The target is a DUF1989 domain-containing protein from Enterobacteriaceae.

Target sequence: MANYPAAYQSTSGSALDVDRDFYKALAEGPRELITSHLIPIRTGFAWEVPAGHLFRITTPEGPQVGDLNIWNRRDPRERMWVSRTRQLQRAHLSTYDRLWSNLPFIRPIATITADSLADYGIDSDGGRVHDLMGTRCDPYVNKLLTGEDFDFHCHSNLVRAVQPWGLTEFDVHDVMNVFQCTGLNDNDQYFMKACPAKKGDYLEFFAEIDLLCALSTCPGGDLSLPMWGEEAQDTLRVCRPLGVEIYKPQADLVANWTPPVSPDYRGNHGMQLKPVAW

Starting minibinder sequence: MKLEELSLEEQIELFNKLYEKVPPEVVAEYVQKAQQKGVDLVEVLKALIESDDLDEVYEKYLEER

This is the structural model for those sequences.
Amino acid sequence: MANYPAAYQSTSGSALDVDRDFYKALAEGPRELITSHLIPIRTGFAWEVPAGHLFRITTPEGPQVGDLNIWNRRDPRERMWVSRTRQLQRAHLSTYDRLWSNLPFIRPIATITADSLADYGIDSDGGRVHDLMGTRCDPYVNKLLTGEDFDFHCHSNLVRAVQPWGLTEFDVHDVMNVFQCTGLNDNDQYFMKACPAKKGDYLEFFAEIDLLCALSTCPGGDLSLPMWGEEAQDTLRVCRPLGVEIYKPQADLVANWTPPVSPDYRGNHGMQLKPVAW
Amino acid sequence: MKLEELSLEEQIELFNKLYEKVPPEVVAEYVQKAQQKGVDLVEVLKALIESDDLDEVYEKYLEER
């Protein structure tokens, strides 16, 4: 049976077309390490990335899942839109996939330039890496399902991480689950598997605009231990830190690049303005 | 001492001790500021565990001049 075609196709010259040569040159080209950070277990951390810079999320001590949020640093009303990104790109992201912002901005705000797990593919259970199908764990669902309080779910970690920027719980949004292996089983139900990352793995992004990023070291660690049911175990022992590295590419590599612009939609949804004398 | 110089078991022990004694929002603030200033994160976190005076830790490691 033929593979059913994608609803949105990245054809040459279209708005979804990606200049792969440009991003390849960035990934392989000279860059200066500006700063690096280590994010402790079960913690959230936020950082800024200037437009035209690169950043990596890394596994310096072995497998760990990270939950990522991204905002426009200059206007946090613009932020990563997971469901549209999944629709326009794919449900698991890798090299040359782009992270698209919400309405009315709807533009790429980051582009993946390199992925040490790019060759993971699809495993025997149907799992793939760097998930956009799920969302973040949170204390509200946890309270609903278990009756217990816990303050280190990814939602809470992200909330605390962005407080210095004046952001609140309502600015935290659906995440990209970096290094997380997920899929749909034969009943069309979401599953999560042990993270396949190893020491030294990474996912690298190019900042298309000035970014504020936040990352949570998931309290489930590498997800190799069952979190629920009769076999549930304390996942703390499989938690590991994550790393962040920020790079400035050599200036000539970005000399002809400019930030993406939002579409110039002026249709006003078919509405007419009401008279001032209402 | 850098966090990666601790074994994973030592990092877990640090986390457990830290969150038994220190409110999570304080931990998040101190992690963020220590990284921004480039000070030794492990030293700051151990000081949070060992000190009864959070202002003293802040003044020693994180205060701007």
């Amino acid at each position: 049976m033929a593979n059913y075609p994608a609803a949105y196709q990245s054809t040459s010259g279209s708005a979804l077309d990606v200049d792969r040569d440009f991003y390849k040159a960035l990934a392989e080209g000279p860059r200066e390490l500006i700063t690096s950070h280590l994010i402790p277990i079960r913690t959230g951390f936020a950082w800024e990335v200037p437009a035209g810079h690169l950043f990596r999320i890394t596994t310096p001590e072995g497998p760990q899942v990270g939950d990522l949020n991204i905002w426009n640093r200059r206007d946090p009303r613009e932020r990563m839109w997971v469901s549209r990104t999944r629709q326009l790109q794919r449900a698991h992201l890798s090299t040359y996939d782009r992270l698209w912002s919400n309405l009315p901005f709807i533009r790429p705000i980051a582009t993946i330039t390199a992925d040490s797990l790019a060759d993971y593919g699809i495993d025997s259970d149907g799992g793939r890496v760097h998930d956009l199908m799920g969302t973040r764990c949170d204390p509200y669902v946890n309270k609903l399902l278990t009756g217990e309080d816990f303050d280190f779910h990814c939602h809470s970690n992200l909330v605390r991480a962005v407080q210095p920027w004046g952001l609140t719980e309502f600015d935290v949004h659906d995440v990209m689950n970096v290094f997380q292996c997920t899929g749909l089983n034969d009943n069309d139900q979401y599953f999560m598997k042990a993270c396949p990352a190893k020491k030294g793995d990474y996912l690298e992004f190019f900042a298309e605009i000035d970014l504020l990023c936040a990352l949570s070291t998931c309290p489930g660690g590498d997800l190799s231990l069952p979190m629920w049911g009769e076999e549930a175990q304390d996942t703390l022992r499989v938690c590991r830190p994550l790393g962040v590295e920020i790079y400035k590419p050599q200036a000539d590599l970005v000399a002809n690049w400019t930030p993406p612009v939002s579409p110039d939609y002026r249709g006003n949804h078919g509405m007419q303005l009401k008279p001032v004398a209402w | 001492m850098k966090l990666e110089e601790l074994s994973l078991e030592e990092q877990i022990e640090l986390f457990n001790k830290l969150y038994e004694k220190v409110p999570p929002e304080v931990v998040a603030e101190y992690v963020q500021k220590a990284q921004q200033k480039g000070v030794d994160l492990v030293e700051v976190l151990k000081a949070l565990i060992e000190s009864d005076d959070l202002d003293e830790v802040y003044e020693k490691y994180l205060e701007e001049r």

All structures and binding changes described here are computational predictions, not measurements.

## Design 1: Q32M

Does Q32M, in the binder's second helix, help or hurt?

Prediction: It hurts. Binder Q32 rests against target F45 and W165 and hydrogen-bonds to the backbone of target A46. With methionine, the binder cannot be placed reliably on the target. Methionine has a similar length but no amide, so losing the hydrogen bond is a plausible cause. The starting design remains the current lead.

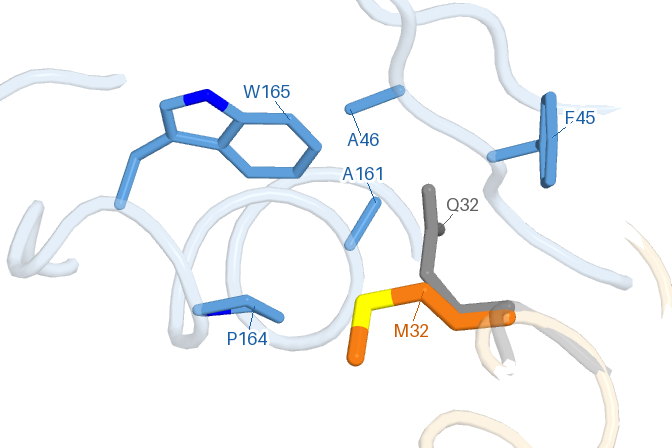
Q32M laid onto the earlier design's pose, with the old side chain in gray, the new one in orange, and target residues including F45, A46 and W165 in blue. These views use one predicted model apiece and draw its polar contacts as dashes; a bond that most other predictions lack is treated as absent in the text.

## Design 2: I12A

With I12A in its first helix, does the binder become less sticky toward the target?

Prediction: No, it is about equally sticky. Isoleucine touches target L236 and R237, while alanine reaches only L236. Elsewhere, binder L8 loses target E61, binder F15 trades target R42 and L236 for P40, and binder Y19 gains a hydrogen bond to the backbone of target R42. These shifts may offset one another. The mutation is not kept.

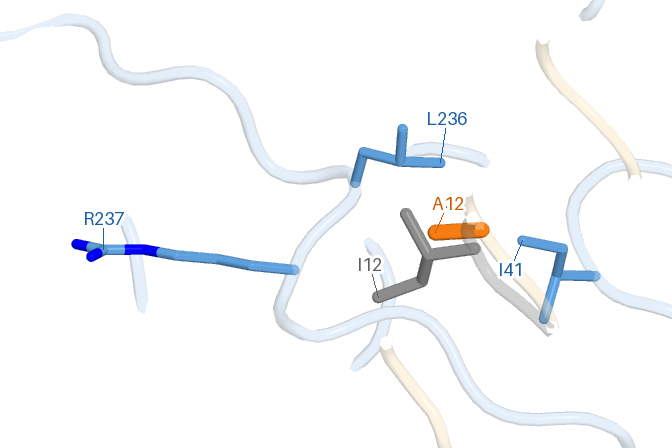
I12A beside target I41, L236 and R237.

## Design 3: N16E

Is binding worse or better with N16E, in the first helix?

Prediction: Better. The asparagine only grazes target L236, whereas glutamate settles against it. Since leucine is nonpolar, the gain may owe more to glutamate's extra methylene and longer reach than to its charge. N16E becomes part of the current lead.

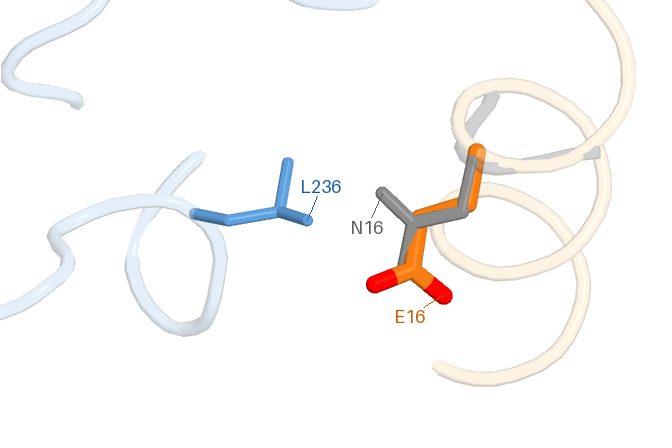
N16E beside target L236.

## Design 4: Q32M with E16 in place

Suppose Q32M is introduced now that the binder carries E16. What happens to its binding?

Prediction: It probably weakens. In the current lead, Q32 lies against target F45 and still hydrogen-bonds to the backbone of target A46. Methionine again leaves the binder's placement uncertain, suggesting that E16 cannot make up for the missing amide. Q32 stays.

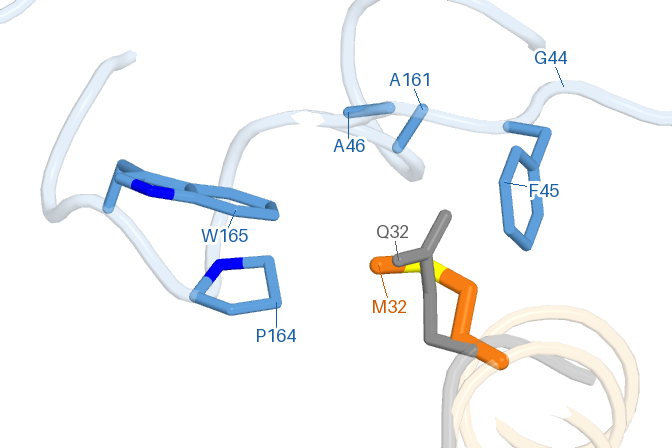
Q32M near target G44, F45, A46 and W165.

## Design 5: I12G

You need a binder at least as good as the current lead. Does I12G, in the first helix, clear that bar?

Prediction: No, it falls far short. Isoleucine meets target L236 and R237, but the glycine design has no dependable bound arrangement. Alanine is tolerated here in the starting design, so lost bulk is probably not the whole explanation. Glycine also removes the last side-chain carbon and may loosen the helix. I12 stays.

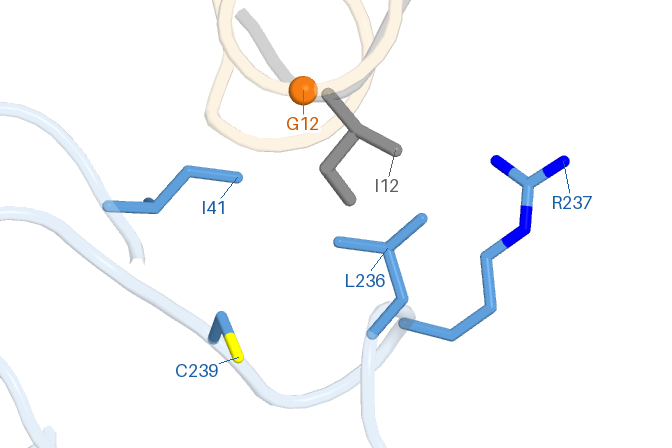
I12G laid onto the earlier design's pose, near target I41, L236, R237 and C239.

## Design 6: Q32G

Does Q32G, in the second helix, help or hurt?

Prediction: It hurts badly. Glycine has no side chain to replace glutamine's contact with target F45 or its hydrogen bond to target A46, and no convincing complex emerges. Extra flexibility in the helix may compound the loss. The current lead is unchanged.

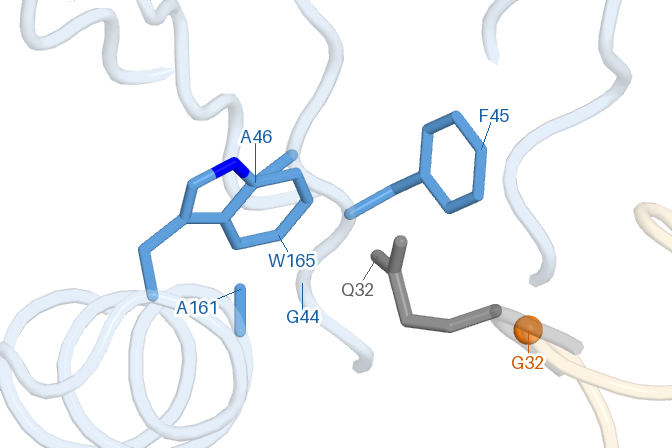
Q32G near target F45, A46 and W165.

## Design 7: P24G

With P24G, early in the second helix, does the binder become less sticky?

Prediction: Yes, much less sticky. The proline ring sits against target F152 and R160, and with glycine it is unclear how the binder docks. Proline offers both a nonpolar surface and a constrained backbone. Glycine removes them together, so either could matter. P24 is retained.

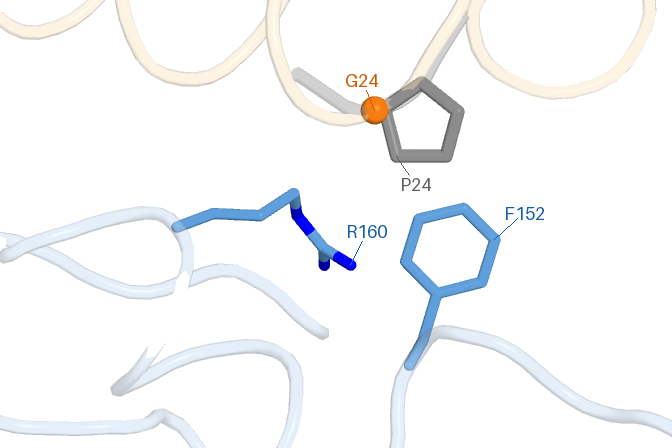
P24G beside target F152 and R160.

## Design 8: F15L

Is binding worse or better with F15L, in the first helix?

Prediction: Worse. Phenylalanine spans target I41, R42 and L236, while leucine keeps only I41. The smaller footprint is a tempting explanation, but contacts alone do not establish the cause, because leucine also differs in shape and branching. The mutation is set aside.

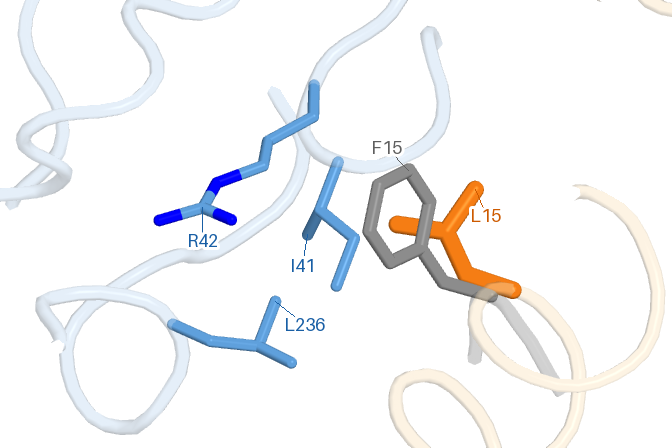
F15L beside target I41, R42 and L236.

## Design 9: V31Y

Suppose V31Y is introduced into the second helix. What happens to binding?

Prediction: It probably weakens sharply. Valine makes a compact nonpolar contact with target P40, while the tyrosine design cannot be positioned with confidence. The large ring may simply not fit against this target loop. V31 stays.

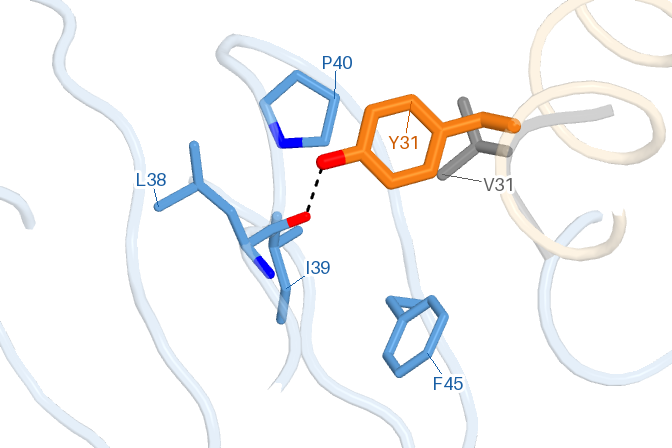
V31Y near target L38, I39, P40 and F45.

## Design 10: F15V

Is a design with F15V, in the first helix, at least as good as the current lead?

Prediction: Yes, and it surpasses it. Valine keeps phenylalanine's contact with target I41 and gives up R42 and L236. Meanwhile, the binder's own L41, in its third helix, comes to rest on target P40.

Leucine at position 15 loses the same contacts and fares worse, so neither those losses nor size alone explains both results. Perhaps the short, branched valine lets the binder settle in a way that leucine does not. F15V joins N16E in the current lead.

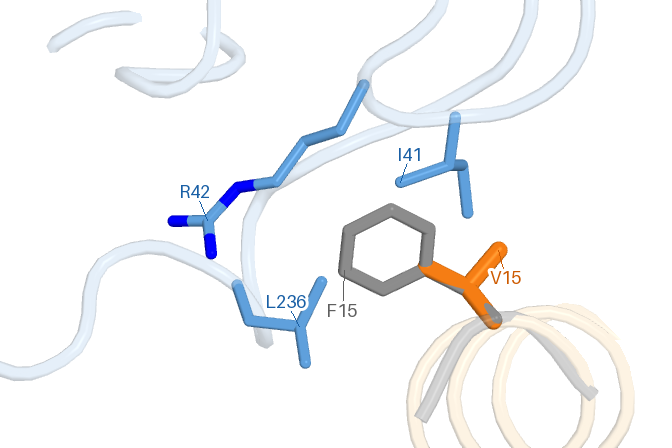
F15V beside target I41, R42 and L236.

## Design 11: Q32D

Does Q32D, in the second helix, help or hurt?

Prediction: It hurts a great deal. Glutamine touches target F45 and bonds to the backbone of target A46, but aspartate yields no trustworthy complex. It is shorter, negatively charged and normally unable to donate a side-chain hydrogen bond, so polarity alone appears insufficient here. The mutation is dropped.

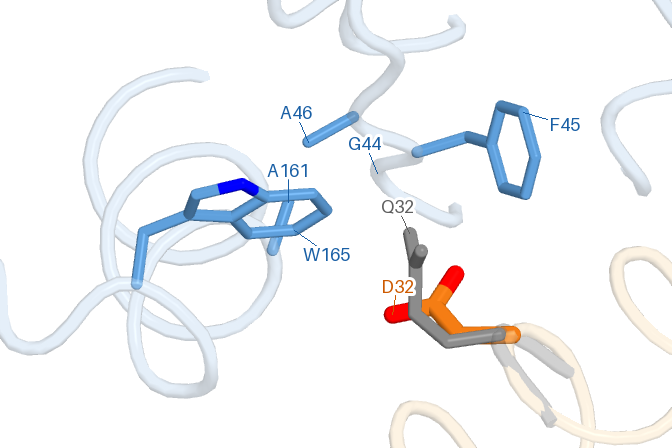
Q32D laid onto the earlier design's pose, near target F45, A46 and W165.

## Design 12: L8F

With L8F in its first helix, does the binder become less sticky?

Prediction: Yes, far less sticky. Leucine lies against target E61 and R240, presumably along the hydrocarbon portions of those charged side chains. With phenylalanine, the binding geometry is unresolved. Its larger, rigid ring may crowd a spot that accommodates leucine. L8 stays.

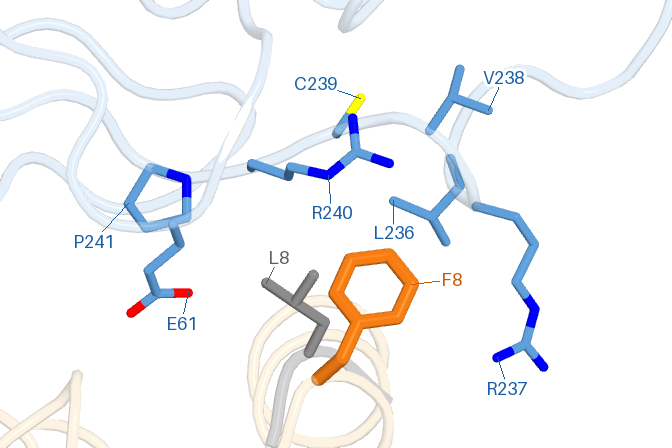
L8F near target E61, R237, R240 and P241.

## Design 13: Q32K

Is binding worse or better with Q32K, in the second helix?

Prediction: Far worse. Lysine is long enough to stand in for glutamine beside target F45 and A46, yet the design finds no clear seat on the target. Methionine, glycine, aspartate and lysine all lack the neutral amide, which points to its backbone hydrogen bond as a likely requirement. Q32 is retained.

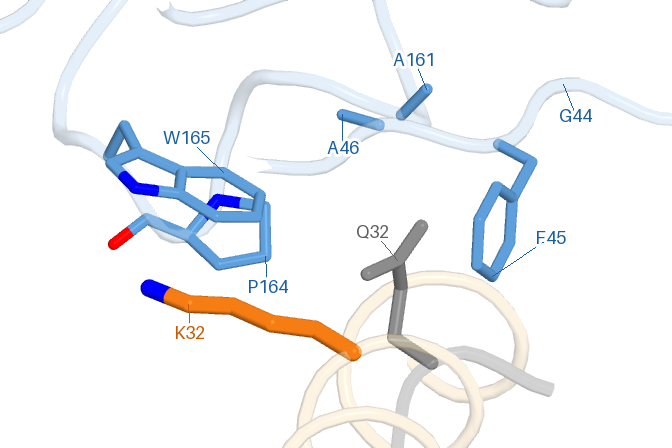
Q32K near target F45, A46, P164 and W165.

## Design 14: Q35I

Suppose Q35I is introduced into the second helix. What happens to binding?

Prediction: It likely improves. Glutamine contacts target H37 and F45 and hydrogen-bonds to the backbone of target L38. Isoleucine gives up that bond but stays against both rings. A nonpolar side chain may suit them better and cost less to remove from water, so an interface hydrogen bond is not always worth preserving. Q35I joins F15V and N16E in the current lead.

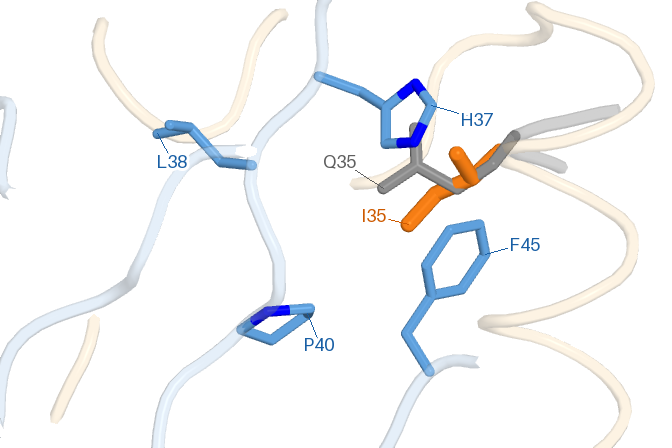
Q35I beside target H37, L38, P40 and F45.

## Design 15: I35E

The bar is now the current lead carrying I35. Does I35E clear it?

Prediction: No, it falls short. Glutamate keeps the contacts with target H37 and F45 and adds a hydrogen bond to H37, while binder E4 loses touch with target L38. The cost of partly burying a charge may outweigh the new bond, consistent with isoleucine also outperforming polar glutamine. I35 stays.

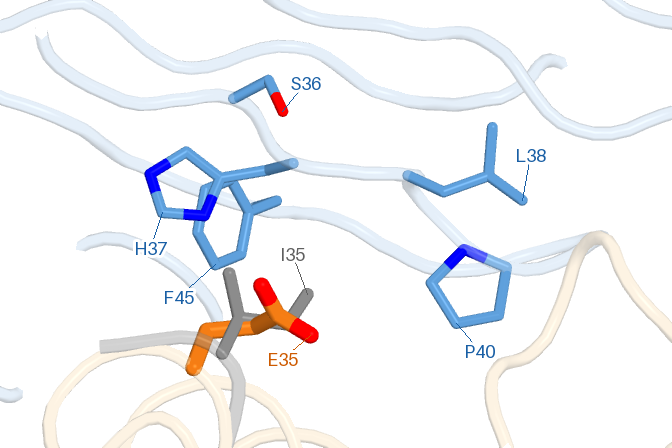
I35E near target H37, L38 and F45.

## The resulting design

The best design overall carries F15V, N16E and Q35I. It is predicted to bind far better than the starting design, and its interface is modelled with confidence.

Final sequence: MKLEELSLEEQIELVEKLYEKVPPEVVAEYVQKAIQKGVDLVEVLKALIESDDLDEVYEKYLEER

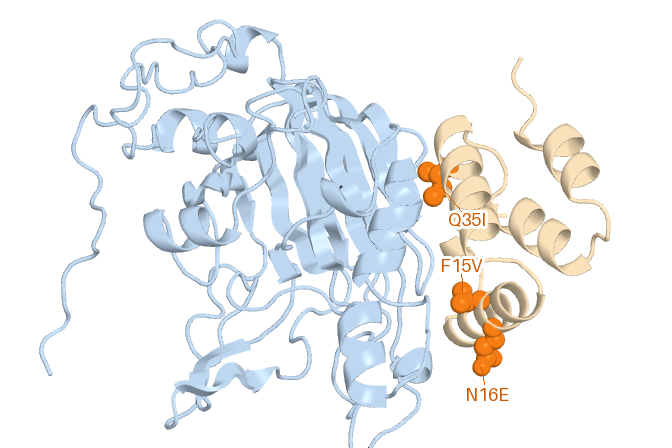
The whole final complex, with the target in pale blue, the binder in pale orange, and the side chains that differ from the start as orange spheres.

## What this target wants from a binder

On the binder's second helix, the predictions favor glutamine at 32, lying against target F45 and W165 and bonding to the A46 backbone. They also favor proline at 24 against target F152 and R160, compact valine at 31 against target P40, and nonpolar isoleucine at 35 against target H37 and F45.

On the first helix, they favor leucine at 8 against target E61 and R240, valine at 15 against target I41, and glutamate at 16 reaching target L236. Position 12, also beside L236, appears to accept isoleucine or alanine.

The modelled interface also includes binder L3 and E4 against target L38, binder L41 against target P40, and hydrogen bonds from binder Q11 to target E61 and from binder Y19 to the target R42 backbone. Preferences at these positions are untested.

The predictions argue against glycine at binder positions 12, 24 or 32, bulky aromatic rings at 8 or 31, leucine at 15, glutamate at 35, and giving up the amide at 32.